# Designing a minibinder against CbpM

The target is the chaperone modulatory protein CbpM from Rhodospirillales.

Target sequence: MDFEDVLAELDIGASELHSWIDQNWVLPTRQQDSIVFDDADVARVRLIAELRSDMGVNDDAIPVVLRLLDQIYSLRRALSDLNEAISGLPEEVQDQLREKLGSRDDDADEDGDED

Starting binder: FFEEFIREFEEFGFFEDVSLLLAYIQLFIELFEEIAEHIKDPELRRRFKEIIKAFKKALKRNDKDPEKIHEAFREFLEEILFAYRVHKAEKRRQ

Predicted complex (target, then binder):
Amino acid sequence: MDFEDVLAELDIGASELHSWIDQNWVLPTRQQDSIVFDDADVARVRLIAELRSDMGVNDDAIPVVLRLLDQIYSLRRALSDLNEAISGLPEEVQDQLREKLGSRDDDADEDGDED
Amino acid sequence: FFEEFIREFEEFGFFEDVSLLLAYIQLFIELFEEIAEHIKDPELRRRFKEIIKAFKKALKRNDKDPEKIHEAFREFLEEILFAYRVHKAEKRRQ
């Protein structure tokens, strides 16, 4: 989708979308003097609009919220990739890997006494 | 998008690794705490904060059982979604 497709699809103002790009809230691709939004970019623009309009979230919070969402999607993608790689292995190997991953994480199980 | 976002995480699947599951969930807690601190509507803000607080308590009680952790997370997302839907319905009546 290009810039004007996004404006029409999401019913937002041109100056608002320009401002969001200038503030790095959304990072679309420049292509031959056009601004191109992929599916993730459109979803990000839609989320910004919903936070501001439907929830009434202050603009001061928007960049922090977007940073946290980026972290969530990055972790989700890494876990999904790991799960797919594991699913291609024999089930006995999958069980061994799950045990080892749990054991490594349990190495930090001494995080303090709740007395 | 918000509703699809929530449903997508309910469909993410079950993790048996408690440490990874808790790390993933902690990002959601931080996300919704930041959202709640900056919501203009005081009733929605209060409701989100109450839901987050209840969820954090449920996590502490079940920090070794991935099935109970996953159930608590699903309940948290459903309560957040319900509070949002009620808020949207009230705004449309105005």

All structures and binding effects described here are computed predictions, not measurements.

## The helical face and the G56 loop

The first variant pairs F12K with Y24F, and predicted binding goes down. In the starting design, our baseline, F12 lies against the target's R76 and L79, and Y24 against I72, L75 and R76. The variant has no reliable docked structure. A lysine beside R76 could be repelled, but the two mutations aren't tested separately.

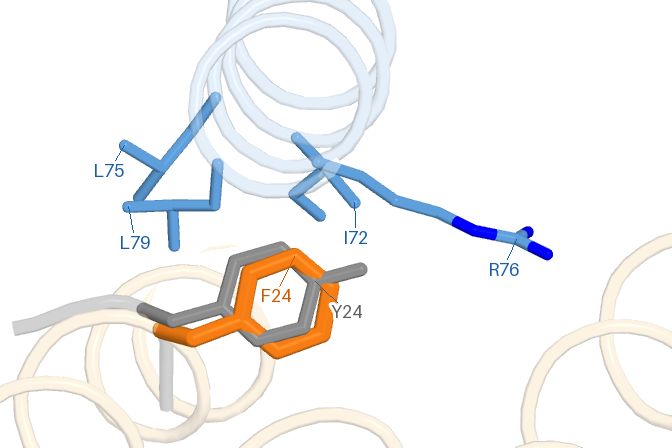
Y24F beside target residues I72, L75, R76 and L79, with the old side chain in gray, the new one in orange and the target in blue. These views use one predicted model apiece and draw its polar contacts as dashes; the discussion ignores those that don't recur across predictions.

With Y24L and K40Q, the binder's modelled hold is essentially unchanged, and the baseline stays. Leucine keeps only the contact with the target's L75, while the binder's F5 picks up I72. Q40 preserves the backbone hydrogen bond to the target's G56, which needs no particular side chain.

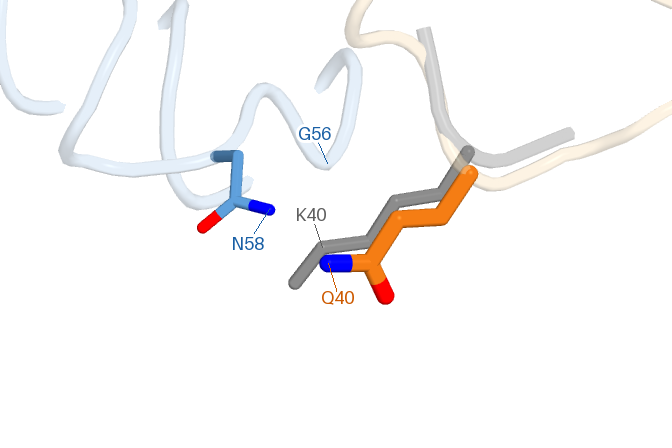
K40Q near target residues G56 and N58.

As a result of I35Y and K91Y, much predicted affinity is lost. In the baseline, I35 nestles against the target's L51 and V65, and K91 hydrogen-bonds to the backbone of S53. The variant can't be placed with confidence. Tyrosine may be too bulky at 35, though either change could be responsible.

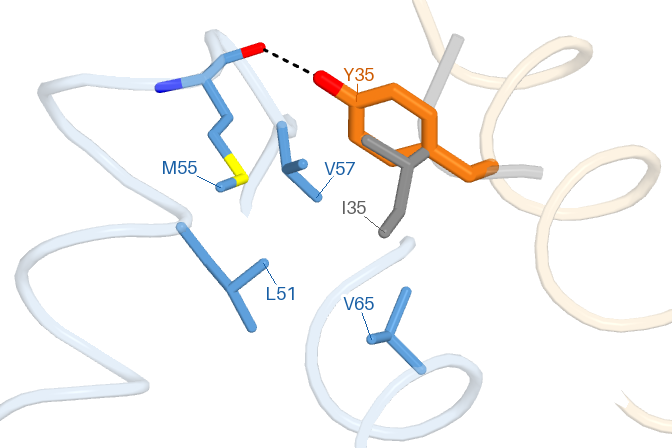
I35Y among target residues L51, M55, V57 and V65.

## The patch around V65, L68, L69 and I72

The L31R binder is predicted to grip less tightly. L31, on helix 2, sits among the target's V65, L68, L69 and I72, and with arginine no convincing complex emerges. Burying a charge among these oily side chains is probably too costly.

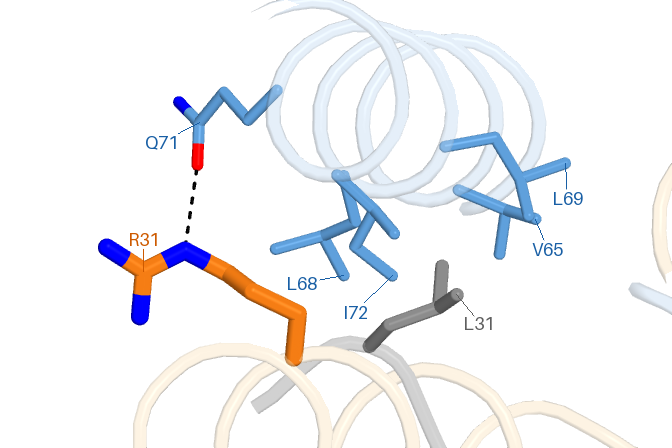
L31R with target residues V65, L68, L69, Q71 and I72.

L31M is predicted to enhance affinity and becomes the baseline. Methionine touches the same target residues as leucine, and its flexible, unbranched chain may fit them more comfortably. Elsewhere, the binder's E8 gains contact with the target's Y73, and its K88 with D54.

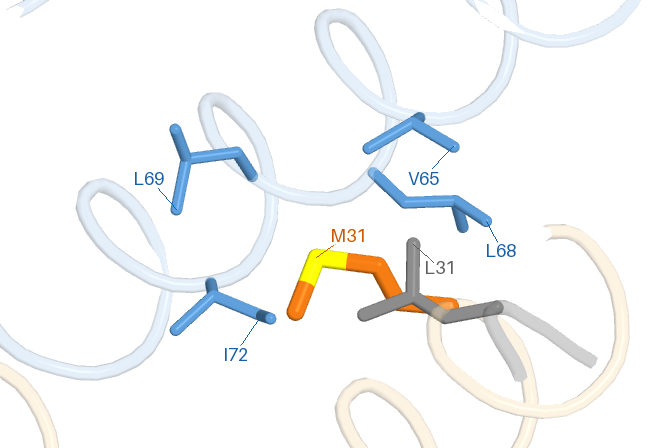
L31M against target residues V65, L68, L69 and I72.

Due to E8Q and I35N, the modelled interaction is badly undermined. E8 had formed a salt bridge with the target's R76 and a hydrogen bond with Y73, while I35 covered L51 and V65. No dependable binding geometry remains. Losing the charge or putting a polar amide on a greasy surface could each explain it.

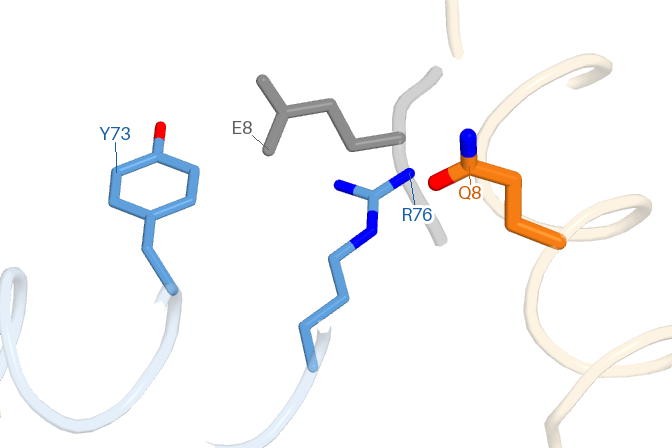
E8Q near target residues Y73 and R76, with the variant laid onto the earlier design's pose.

With V18T and M31Y, computed binding falls, and the complex becomes uncertain. V18 has no lasting contact with the target, so suspicion rests on position 31, although it isn't isolated here. A rigid ring may not fit where methionine meets the target's V65, L68, L69 and I72.

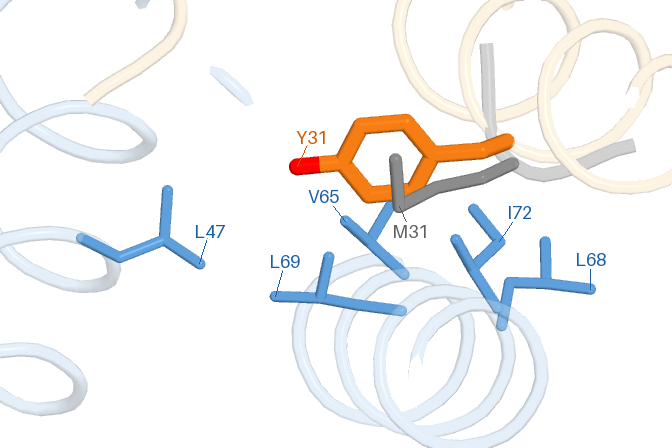
M31Y among target residues L47, V65, L68, L69 and I72.

## Toward L75 and the target's C-terminal end

In the D17E and L27A variant, the predicted hold is about the same, so neither is kept. Alanine still reaches the target's Q71 and I72 but loses L75, and residue 17 trades L101 for L82. The binder's L20 gains A78, while E8 and K88 lose some packing. A large side chain at 27 seems dispensable.

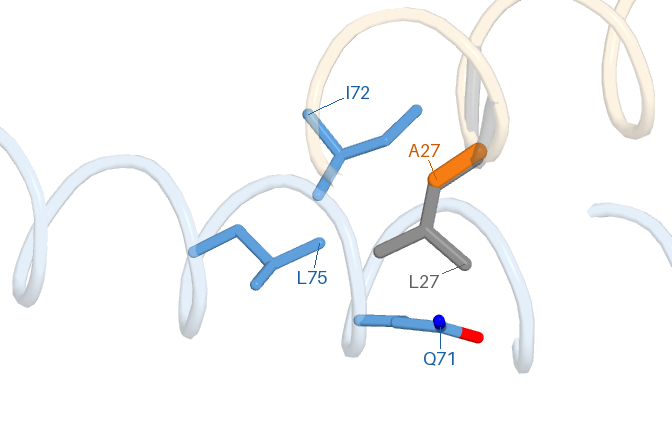
L27A beside target residues Q71, I72 and L75, with the old binder laid onto the new pose.

F2I with L27F costs predicted affinity. F27 keeps leucine's contacts with the target's Q71, I72 and L75, but I2 only grazes M55, which the phenylalanine had rested on. The binder's F1 now reaches M55, and K88 loses D54. Poorer coverage from position 2 is a plausible cause, though F27 may contribute.

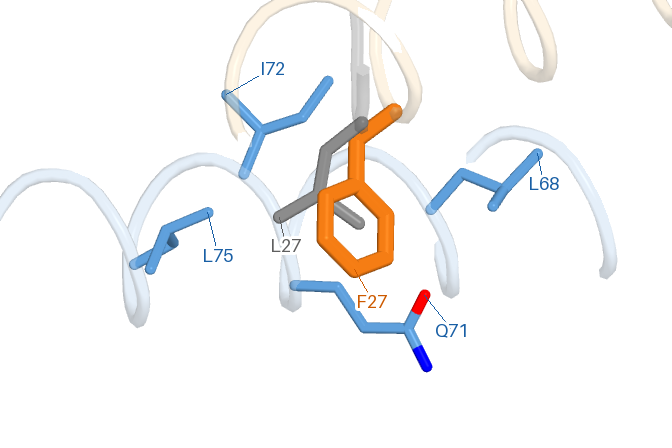
L27F beside target residues L68, Q71, I72 and L75.

The S19P binder is expected to grip just as tightly, and the baseline stands. Serine has no consistent partner, whereas proline touches the target's D105, and the binder's K91 adds a hydrogen bond to the D54 backbone. Extra contacts evidently need not bring a gain.

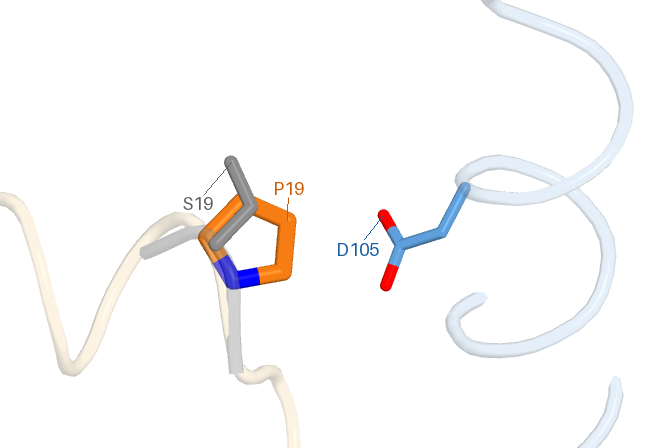
S19P near target residue D105, with the old binder laid onto the new pose.

## Around R46, N58 and A61

The combination of F1S and H38N is predicted to be strongly affinity-enhancing, and both are carried forward. Residue 1 moves from the target's L47 to R46. N38 retains histidine's contact with A61 and its backbone-to-backbone hydrogen bond with N58, and its backbone makes a further bond to N58. Smaller polar residues may let these edges settle better, but the credit can't be divided.

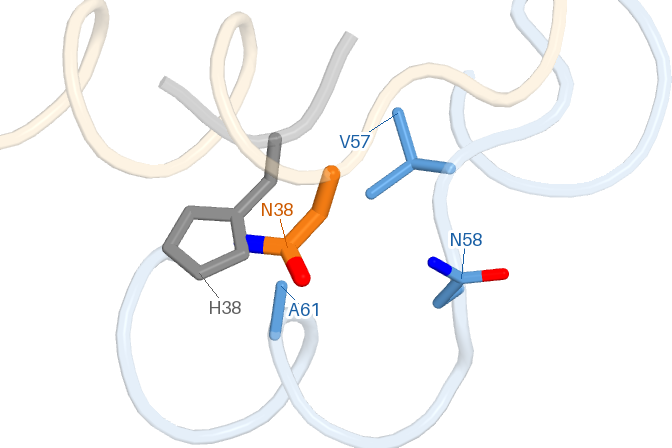
H38N beside target residues V57, N58 and A61.

K40A leaves the computed interaction undisturbed and isn't kept. Alanine maintains the contact and backbone bond with the target's G56 and adds a backbone bond to M55, while nearby hydrogen bonds shift a little. As with glutamine, the main chain appears to do the work.

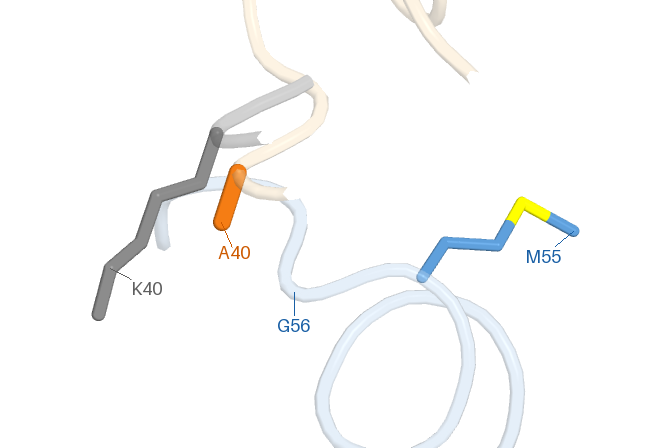
K40A beside target residues M55 and G56.

With E34D, predicted binding drops. E34 lies across the target's A61, V64 and V65, whereas aspartate merely brushes V64, V65 and L68. The charge is the same, so glutamate's extra methylene probably matters, supplying packing while holding the carboxylate farther out.

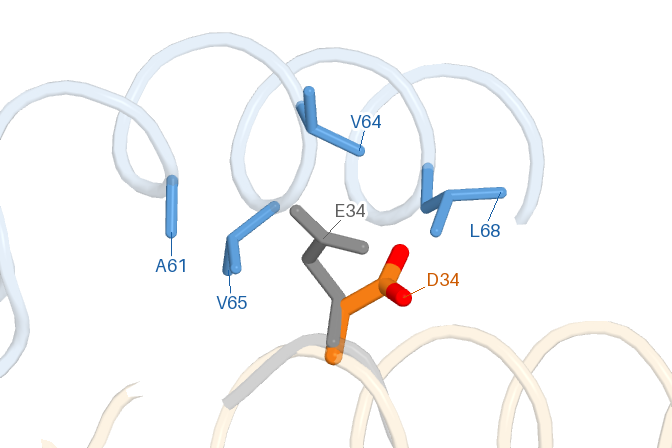
E34D with target residues A61, V64, V65 and L68.

## Helix 1 and its flanks

With E8D and F15I, the binder's modelled hold is stronger, making this the baseline. D8 hydrogen-bonds to the target's Y73 and forms a salt bridge with R76, and I15 takes over phenylalanine's contact with L79. The binder's F5 gains A43, L47 and Y73, while F9 leaves I72. Helix 1 may be seating better, through either mutation or both.

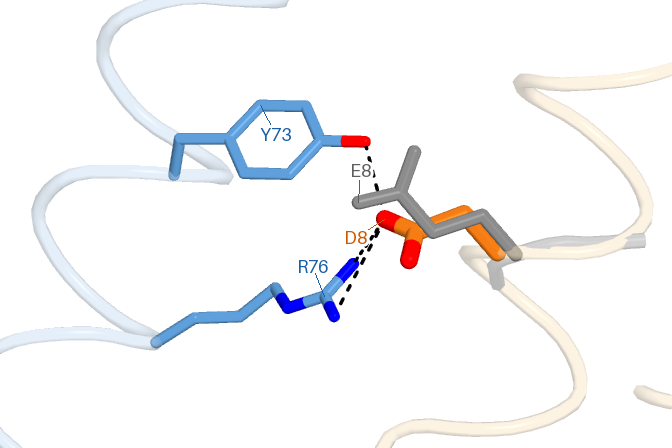
E8D beside target residues Y73 and R76.

S1R loses predicted affinity. Serine rests against the target's R46, and arginine brings a second positive charge close to it. Repulsion is the likely problem, and the binder's F2 also loses L47 and D8 its packing on Y73, although K40 gains N58.

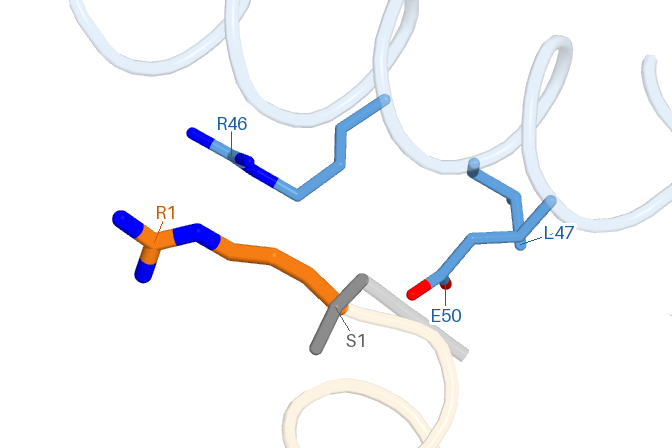
S1R near target residues R46, L47 and E50.

## The binder's loops and helix 4

The binder carrying K40A and D65N is predicted to grip about as tightly, and neither is adopted. A40 still touches the target's G56, with its backbone bond now going to M55. Binder residue 65 makes no persistent contact as either aspartate or asparagine.

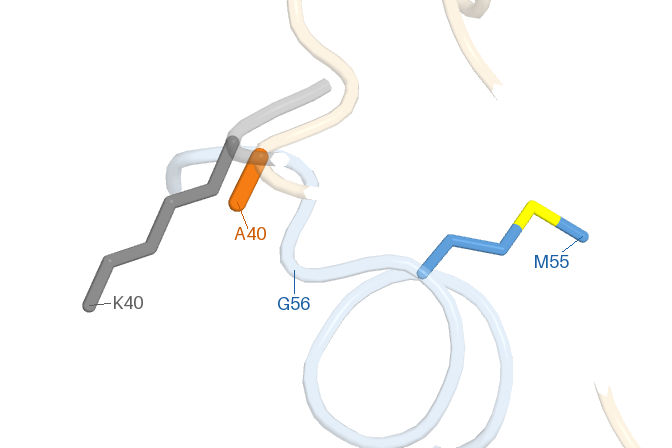
K40A next to target residues M55 and G56.

E67K is predicted to preserve affinity, leaving the baseline in place. Neither glutamate nor lysine at this helix 4 position engages the target, which probably explains why reversing the charge matters so little.

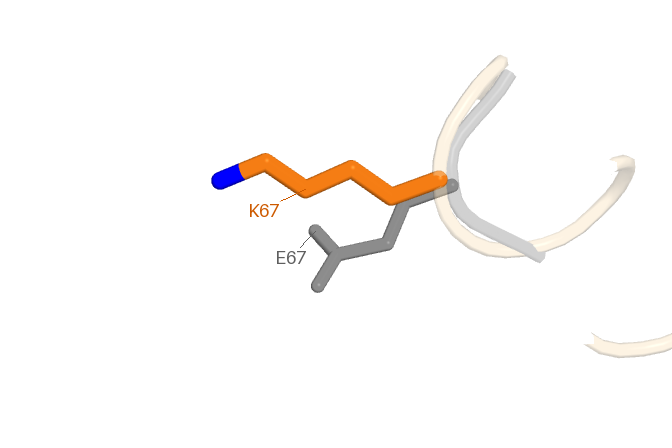
E67K, with no target residue close enough to be drawn.

## What CbpM wants from a binder

The best design carries F1S, E8D, F15I, L31M and H38N. It has a confidently modelled interface and is predicted to bind far better than the start.

Final binder: SFEEFIRDFEEFGFIEDVSLLLAYIQLFIEMFEEIAENIKDPELRRRFKEIIKAFKKALKRNDKDPEKIHEAFREFLEEILFAYRVHKAEKRRQ

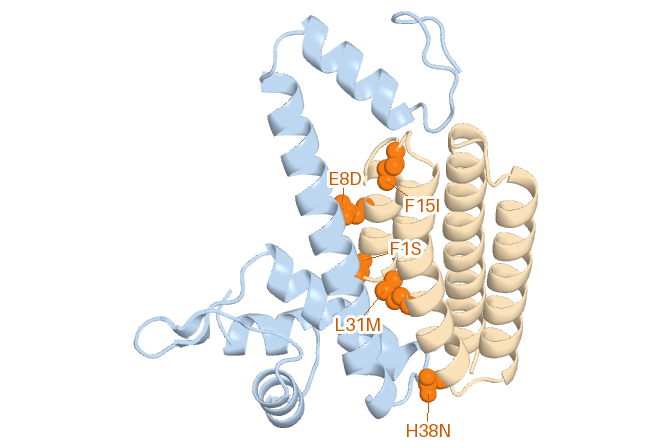
The whole final complex, with the target in pale blue, the binder in pale orange and side chains that differ from the start as orange spheres.

The predictions favor a nonpolar core on binder helix 2. Methionine is the best residue tried at 31, against the target's V65, L68, L69 and I72, with I35 covering L51 and V65 and the full length of E34 lying alongside. The binder's F2, F5, F9 and F12 extend the oily surface from the target's L47 to L79, with I15 also on L79.

Around that core, they favor an acid at binder position 8, facing the target's Y73 and R76, and small polar residues at 1 and 38, though these preferences come largely from paired mutations. Backbone hydrogen bonds from binder residues 38 and 40 hold the target's G56–N58 loop, while Y84, H87 and K91 bond to S53 and D54. Binder positions 19, 40, 65 and 67 accept the changes tried, and 24 and 27 tolerate smaller nonpolar residues.

The predictions argue against arginine at binder positions 1 and 31 and against shortening E34. Less certainly, since each came with another mutation, they also disfavor lysine at 12, isoleucine at 2, tyrosine at 31, and bulky or polar replacements for I35.